# Substitutions in a minibinder against quinol monooxygenase YgiN

The target was quinol monooxygenase YgiN from Roseobacteraceae.

Target sequence: MIVQTVQFSCAPNQAEKVQLALSDVVNDAREYEPGTEDYRVLRCAQDDKVLFTTIECFSDEAAMALHNTSDAVVRFFDAAGSLLFAPPEVLVSHQVIRM

Starting minibinder sequence: QKKREKKIKKLKKEIKKKIDELVEIYLELVESGTLPDSPENIEITKIYYEVLFVLGFGGNSEEELEEMLAVVEAAIEVLEKKQ

Predicted structure:
């Protein structure tokens, strides 16, 4: 199992718009991406920003590549990209310990 | 202003064309199993997301777009050598 973690932030007054755009990505993955086994969106409020973290679990590298290049991801950046303070930070990991 | 805007639009169109080329090669390598679980695989995702971020951003300078195009072209060259 491959896990992609993505982090980005926006102004507090834009957080609901960013979250809504993220929900579109999650819904698209649920409907069309059987290789995307889990997708969690986390939100943390700080003084001057809201930080979003996604935890995305893929069956293999091909599933991750299909998600990352999907139309849903393009639509997210079209809708919310200008609201982010910087390009998202991306980390890819292999799951080595589970509960 | 109008001449600069036309050049920015042309650069964004060329970047979009090049990113489509990058994605095609990337998916072929992933499907064939040639692109291992390596830093290059992670780097391509970061480049792609940065390009999508930049293309959606309305305040780009010509210099920023020219640098992005060069980054995408270099990534294409790296992946082409793996084919």
């Amino acid at each position: 199992m491959i896990v992609q973690t993505v982090q980005f932030s926006c102004a507090p007054n834009q957080a609901e718009k960013v979250q809504l755009a993220l929900s579109d990505v999650v819904n698209d993955a649920r409907e069309y991406e059987p290789g995307t086994e889990d997708y969690r969106v986390l939100r943390c409020a700080q003084d001057d920003k809201v930080l979003f973290t996604t935890i995305e679990c893929f069956s293999d590298e091909a599933a991750m590549a299909l998600h990352n290049t999907s139309d849903a991801v393009v639509r997210f950046f079209d809708a919310a990209g200008s609201l982010l303070f910087a390009p998202p930070e991306v980390l890819v990991s292999h799951q080595v310990i589970r509960m | 202003q109008k001449k600069r805007e036309k050049k920015i639009k042309k650069l964004k169109k060329e970047i979009k064309k090049k990113i489509d080329e990058l994605v095609e090669i990337y998916l072929e390598l992933v499907e064939s199993g040639t692109l291992p679980d390596s830093p290059e695989n992670i780097e391509i995702t970061k480049i792609y997301y940065e390009v999508l971020f930049v293309l959606g951003f309305g305040g780009n300078s010509e210099e920023e777009l020219e640098e992005m195009l060069a980054v995408v072209e270099a990534a294409i060259e790296v992946l082409e050598k793996k084919q």

Every structure and every effect on binding described here was predicted by computation, and none was measured.

1. The first step, Y48W+E50R+L52K, ranked far lower than the starting design, which remained the parent. All three positions lay on the binder's second helix. Trp48 met target Asn68 and Thr69 as the tyrosine had, while Arg50 only grazed target Pro87, against which the glutamate had rested. Lys52 took the leucine's place beside target Val74 and Phe77. A charged amine on that nonpolar patch was a plausible cost, though its effect could not be separated from the others.

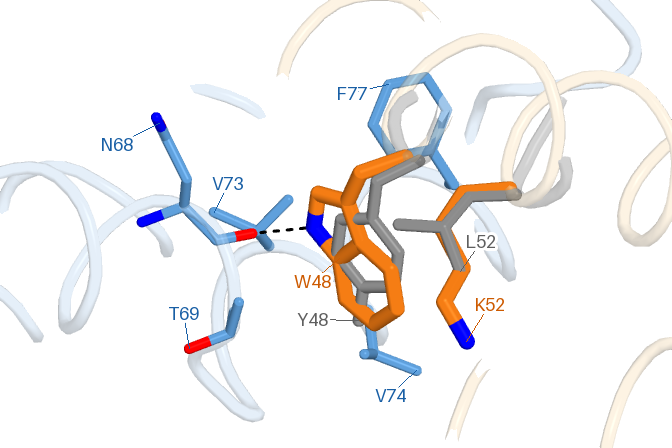
Y48W and L52K near target Asn68, Thr69, Val74 and Phe77, with old side chains in gray, new ones in orange and target residues in blue. Only one of the repeated predictions is pictured each time, with dashes for its possible hydrogen bonds; a bond that most other predictions lack is treated as absent in the text.

2. F57K improved predicted binding and gave a new parent. Phe57, on the binder's second helix, had made no lasting contact with the target, and the lysine only brushed target Gly81 and Ser82. Elsewhere, binder Tyr26 gained contact with target Thr69. These small changes did not clearly explain the gain, although lysine may have suited a position at the edge of the interface better than an unpartnered aromatic ring.

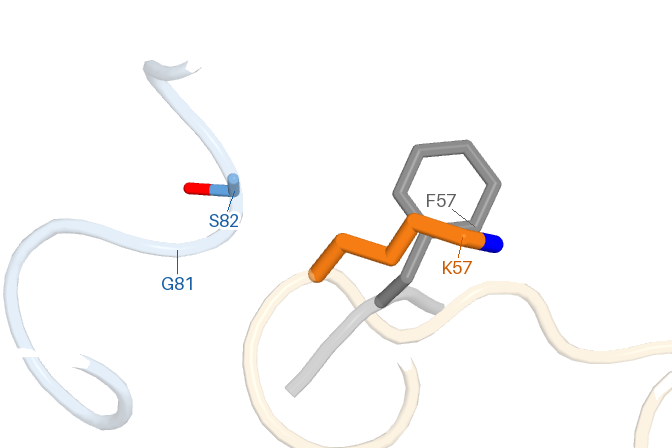
F57K beside target Gly81 and Ser82.

3. L27M+F53D+K57L was predicted to destabilize the complex greatly and was discarded. Binder Met27 added target Leu66 to the existing contact with Ala65, and binder Leu57 settled against target Ser82. On the second helix, Phe53 had covered target Phe77, Leu84, Ala86 and Pro87, whereas aspartate reached only Phe77. The likeliest cause was this exchange of a broad ring for a short carboxylate, which is costly to remove from water.

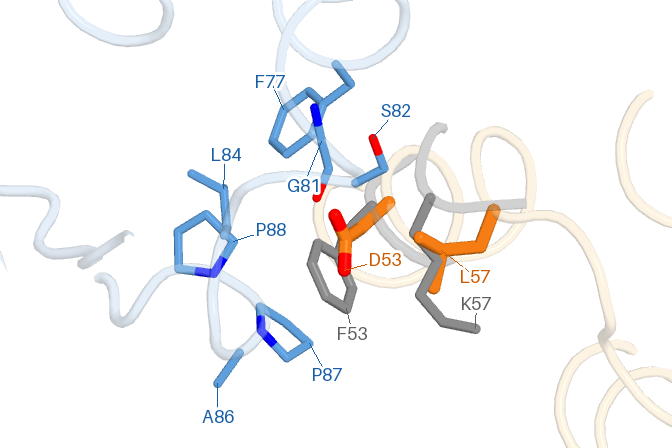
F53D and K57L with target Phe77, Ser82, Leu84, Ala86 and Pro87.

4. With S38P+I42A+K46S, the design ranked higher and became the parent. Binder Ser38 had lacked a regular partner, but proline, which fits well at the start of a helix, lay against target Val92 and His94. Binder Ala42 kept the isoleucine's contact with target Val92, while Ser46 retained little of the lysine's contact with target Val90. Binder Thr45 now reached that valine, binder Lys57 engaged target Ser82, and binder Asp37 left target His94. Smaller side chains may have let the second helix sit closer to the target strand, but no substitution was tested alone.

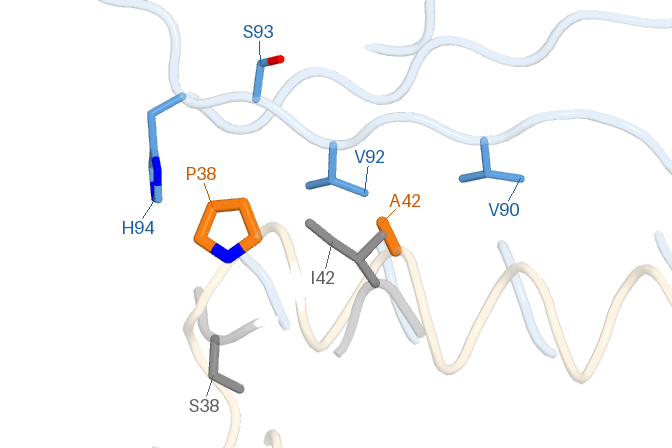
I42A and S38P along target Val90, Val92, Ser93 and His94.

5. Q1M left predicted binding unchanged, so the parent was kept. Neither glutamine nor methionine at the binder's amino terminus made a persistent contact with the target, and the added hydrophobicity presumably had nothing to act on.

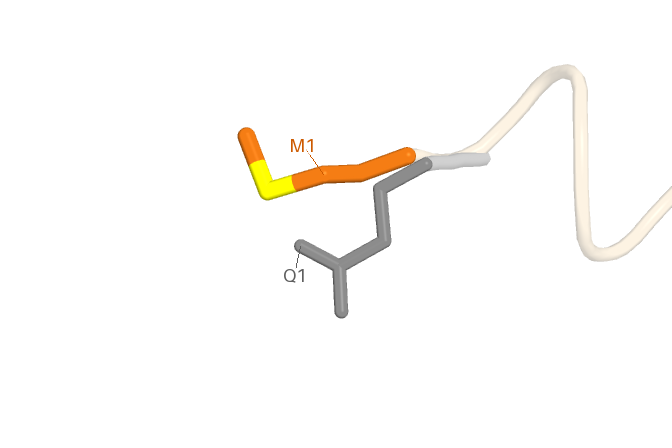
Q1M, with no target residue close enough to be drawn.

6. Y49F+G56Q+K82M ranked about level with the parent and was not adopted. Without its hydroxyl, binder residue 49 lost a hydrogen bond to target Asn68, but its ring still met Asn68, Val73, Phe77 and Val90. Where binder Gly56 had scarcely reached the target, glutamine lay against target Phe77, Asp78 and Gly81 and hydrogen-bonded to Asp78. Binder position 82 stayed out of contact. Meanwhile, binder Leu52, Phe53 and Lys57 lost target Val74, Gly81 and Ser82, respectively, so gains and losses may have cancelled.

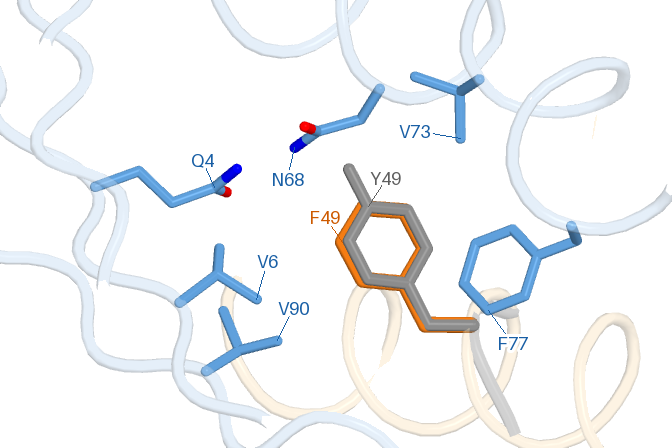
Y49F among target Asn68, Val73, Phe77 and Val90.

7. Predicted binding was reduced by V23A+P38A+F53M, and the parent stood. Binder Ala23 still touched target Thr69, while Ala38 kept target Val92 but lost His94. Binder Met53 met the same residues as the phenylalanine. Elsewhere, binder Leu27 gained target Leu66, and binder Tyr49 traded packing against target Asn68 for Val6 and Pro88. Losing the rigid proline or the flat aromatic ring could each have contributed, since touching the same neighbours does not guarantee an equally close fit.

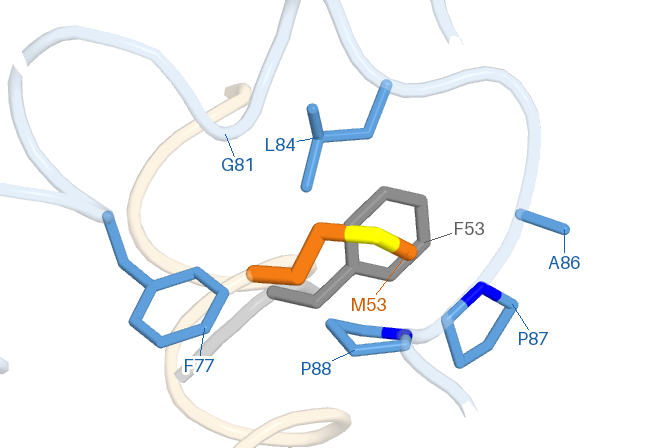
F53M with target Phe77, Gly81, Leu84, Ala86 and Pro87.

8. Y26F+L52K+F53I ranked far lower and was dropped. In the parent, binder Tyr26 had met target Ala65 and Thr69, while binder Leu52 and Phe53 had covered the patch around target Phe77. The variant could not be placed reliably on the target, so its contacts were unknown. Lys52 had also appeared in the steep decline of step 1, which strengthened the suspicion against a charge there without proving it.

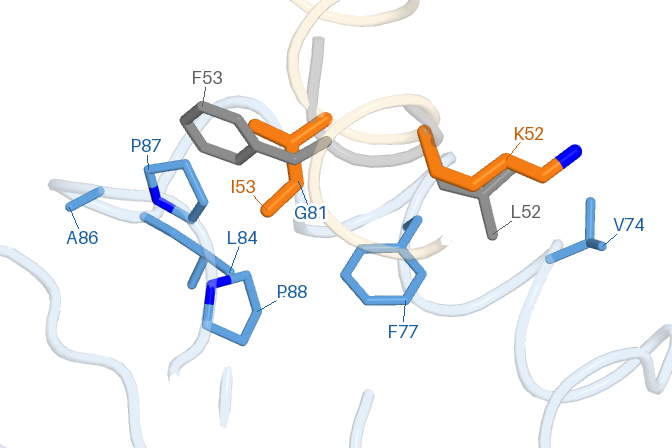
F53I and L52K shown with target Val74, Phe77, Leu84 and Pro87.

9. L27Q+V30M+Y49N was expected to hurt binding severely, and the parent was retained. On the binder's first helix, Gln27 replaced the leucine's contact with target Ala65 by a hydrogen bond to Thr69, and Met30 kept target Ala62 and Ala65. Binder Asn49 reached only target Phe77, giving up Val73, Val90 and the hydrogen bond to Asn68. Binder Thr45 also lost its hold on target Asn68 and Val90. Removing the large ring probably left the centre of the interface poorly filled.

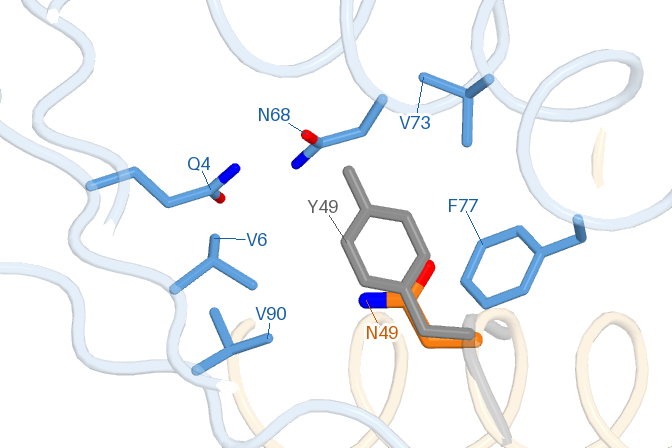
Y49N among target Asn68, Val73, Phe77 and Val90.

10. S46E made no appreciable difference to predicted binding and was not carried forward. Serine on the binder's second helix had only skimmed target Val90, whereas the longer glutamate lay against target Glu89 and Val90 and hydrogen-bonded to the Val90 backbone. The cost of partly burying a carboxylate near another acidic residue may have offset the added contact.

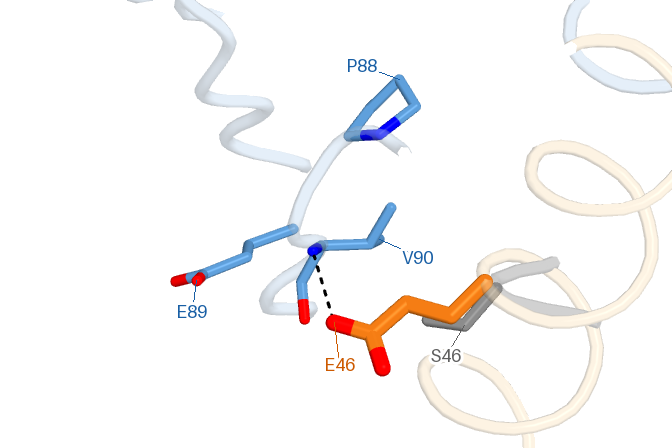
S46E beside target Pro88, Glu89 and Val90.

11. L22H+N41M+G56Q was predicted to stabilize the complex and became the parent. Binder Asn41 had touched only target Met64, but methionine extended to Ile2, Glu61 and Val92 as well, a largely nonpolar site suited to its flexible chain. Binder Gln56 again met target Phe77, Asp78 and Gly81, with a hydrogen bond to the Asp78 backbone. Binder position 22 had no target partner before or after, and several aromatic contacts shifted nearby. Because G56Q had been part of a neutral combination in step 6, Met41 was a plausible contributor, although it was not isolated.

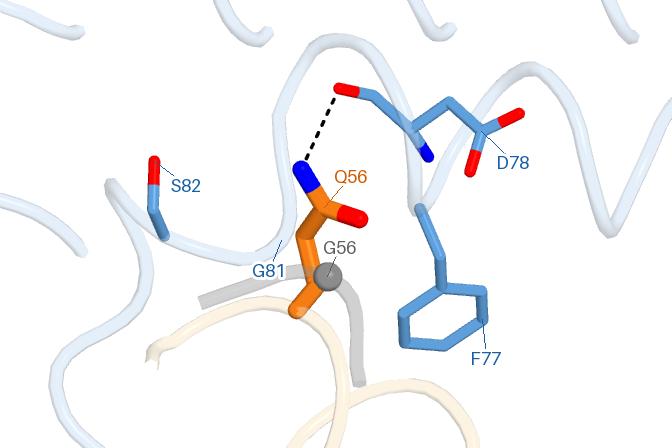
G56Q beside target Phe77, Asp78, Gly81 and Ser82.

12. Predicted binding was unchanged after D20K+L27V+Y49F, leaving the parent in place. Binder position 20 stayed clear of the target, and shortening Leu27 to valine removed its contact with target Ala65. Binder Phe49 kept target Val73, Phe77, Pro88 and Val90, and rested against Asn68 instead of hydrogen-bonding to it. Neither lost interaction appeared essential.

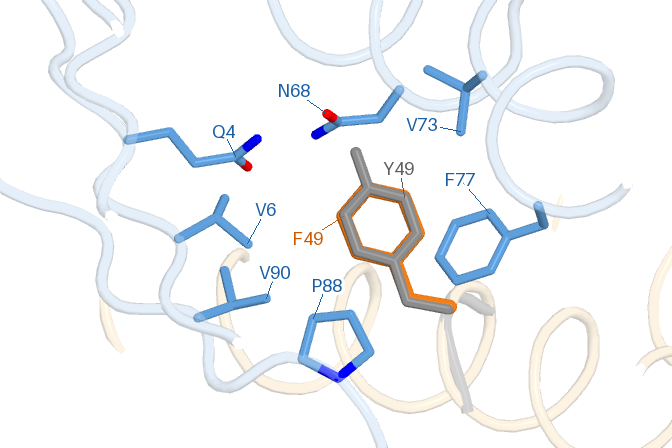
Y49F with target Asn68, Val73, Phe77, Pro88 and Val90.

13. Y49F alone ranked about the same as the parent, and tyrosine was kept. The ring again held its nonpolar neighbours, while simple contact replaced the hydrogen bond to target Asn68. This single substitution showed that the hydroxyl added little to predicted binding. Together with step 9, it suggested that the ring was the valuable part of binder Tyr49.

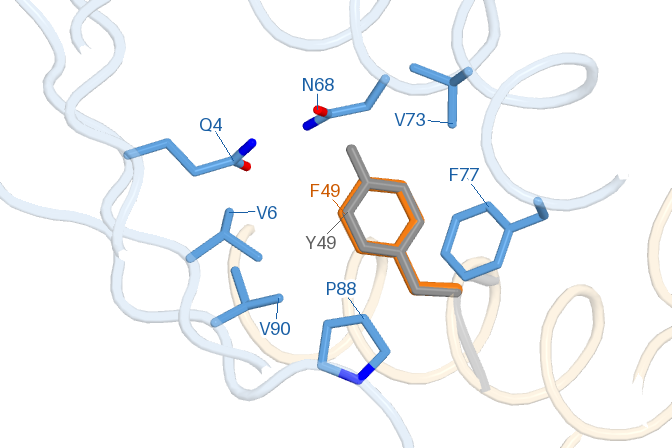
Y49F near target Gln4, Val6, Asn68, Phe77 and Val90.

14. D20K+I25L+E31Q was expected neither to help nor to hurt, and was set aside. All three positions lay on the binder's first helix, and none engaged the target with either side chain. The shift toward positive charge apparently mattered little outside the contact surface.

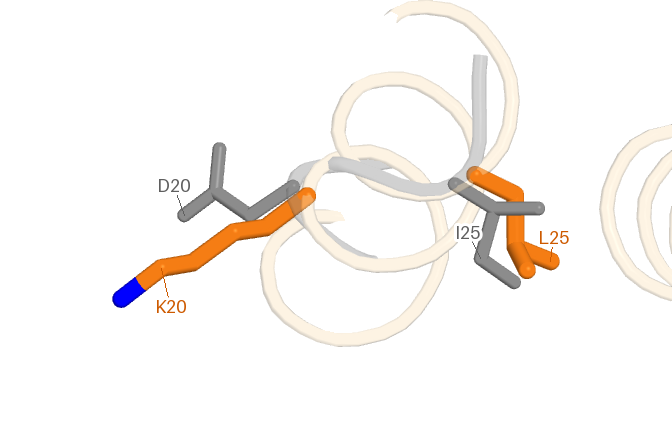
D20K and I25L, with no target residue near enough to be shown.

15. Y26M+E31Q+E67K ranked alongside the parent and did not replace it. Binder Met26 kept the tyrosine's contact with target Ala65 and added Thr69, while binder positions 31 and 67 made none. Binder Val30 gained target Leu66, and binder Leu35 gained target Ala62 and Ala65. However, binder Leu27, Pro38 and Met41 lost target Ala65, Val92 and Ile2, respectively. Packing seemed to have been redistributed without net benefit.

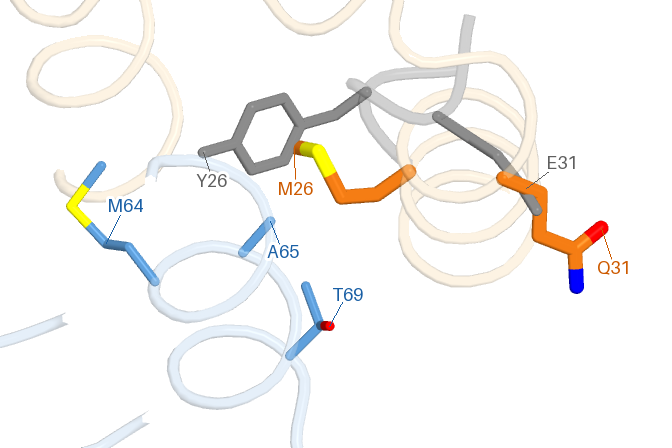
Y26M and E31Q with target Met64, Ala65 and Thr69.

16. Y26V+T45S+L52I reduced predicted binding, so the parent stayed. Binder Ser45 kept the hydrogen bond to target Asn68 and added one to Gln4, but lost the threonine's packing against Asn68 and Val90. Binder Val26 still met target Ala65, and Ile52 touched target Val74 as well as Phe77. Contacts along the first helix shifted, and binder Met41 and Glu50 lost target Ile2 and Pro87, respectively. The missing threonine methyl may have mattered, as may the new beta-branched side chains, which helices accommodate less readily.

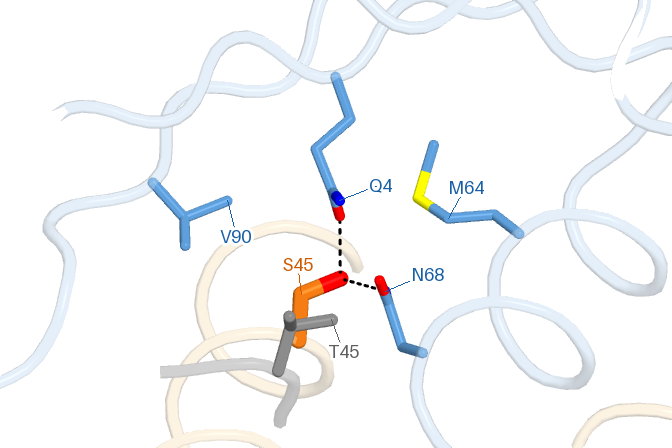
T45S among target Gln4, Met64, Asn68 and Val90.

17. R4K had essentially no effect on predicted binding and was not kept. The substitution preserved a positive charge early in the binder's first helix, where neither side chain had a regular partner on the target.

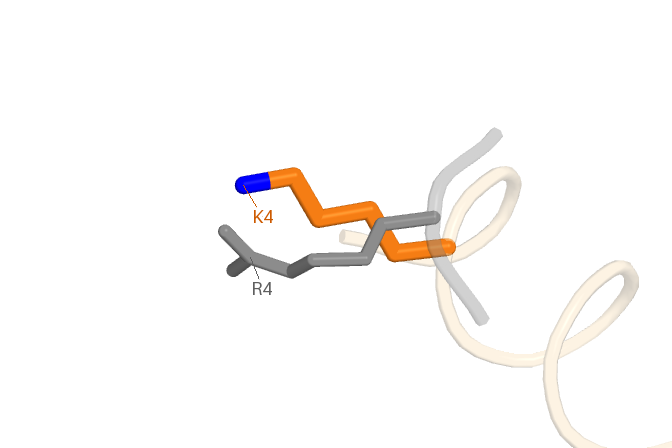
R4K, with no target residue within drawing distance.

18. With M41L+Y49W+E67K, the design ranked about the same, and the parent was retained. Binder Leu41 held target Met64 and Val92 but gave up Ile2 and Glu61. Binder Trp49 kept target Val73, Phe77 and Val90, exchanged Pro88 for Val6, and both touched Asn68 and hydrogen-bonded to its backbone. Binder Tyr48 moved from target Asn68 to Thr69, and binder position 67 remained out of contact. The interface seemed to tolerate a larger ring at position 49 alongside a shorter hydrophobic chain at 41.

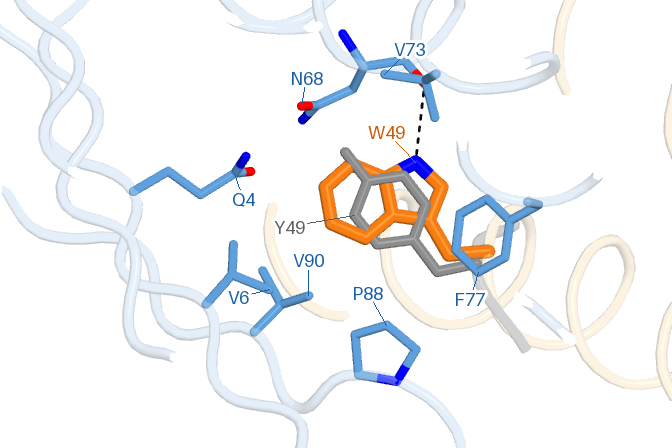
Y49W among target Val6, Asn68, Val73, Phe77 and Val90.

19. E77A left predicted binding about where it had been and was not adopted. This position on the binder's third helix did not engage the target as either glutamate or alanine. Binder Met41 lost contact with target Ile2 without evident cost, suggesting that this contact was marginal.

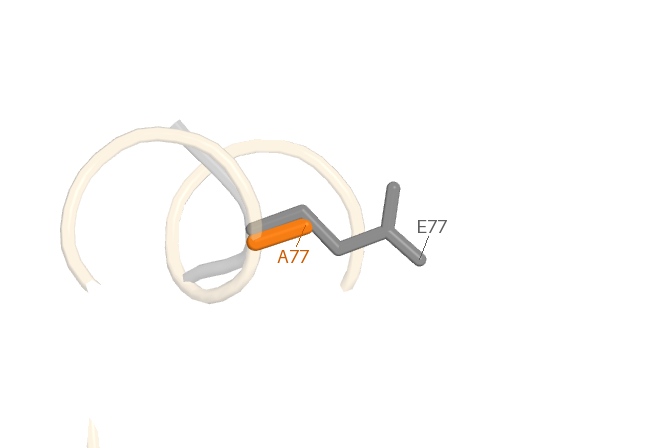
E77A, with no target residue close enough to appear.

The best design was the parent established in step 11, which ranked far higher than the starting design and had a confidently predicted interface. It carried L22H+S38P+N41M+I42A+K46S+G56Q+F57K.

Final sequence: QKKREKKIKKLKKEIKKKIDEHVEIYLELVESGTLPDPPEMAEITSIYYEVLFVLQKGGNSEEELEEMLAVVEAAIEVLEKKQ

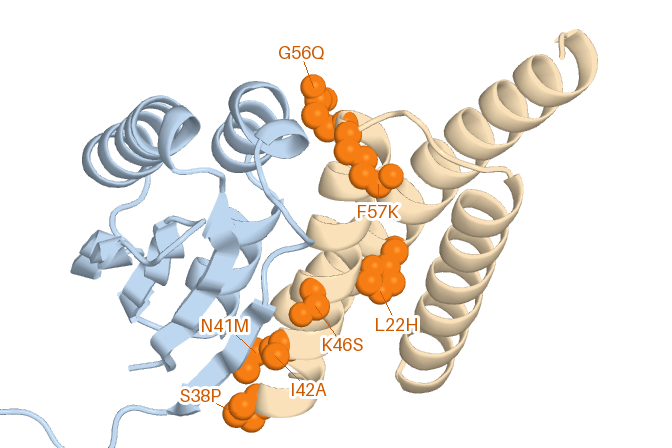
The whole final complex, with the target in pale blue, the binder in pale orange and side chains that differ from the start as orange spheres.

The predictions favored a binder whose second helix laid a mostly nonpolar face across the target. At its centre, binder position 49 suited an aromatic ring against target Val73, Phe77 and Val90. Tyrosine and phenylalanine were interchangeable there, and tryptophan was tolerated in combination. Binder Leu52 and Phe53 covered target Phe77 and the adjoining loop, and binder Thr45 combined a hydrogen bond to target Asn68 with packing against Val90. Every variant that altered position 45, 52 or 53 ranked lower, though always with other substitutions present.

Near the target strand running from Val90 to His94, the favored combinations gave the binder proline at 38, a hydrophobic chain at 41 and small residues at 42 and 46. At the other end of the helix, lysine was preferred to phenylalanine at 57, and Gln56 reached target Asp78, with an uncertain benefit of its own. Binder positions 23, 26, 27 and 30 added nonpolar contacts around target Ala62, Ala65 and Thr69, with some variation tolerated at 26 and 27.

The predictions argued against charged side chains at binder positions 52 and 53, and against a small polar residue in place of the ring at 49. Substitutions confined to positions outside the interface offered no predicted gain, and extra hydrogen bonds did not appear to compensate for lost nonpolar packing.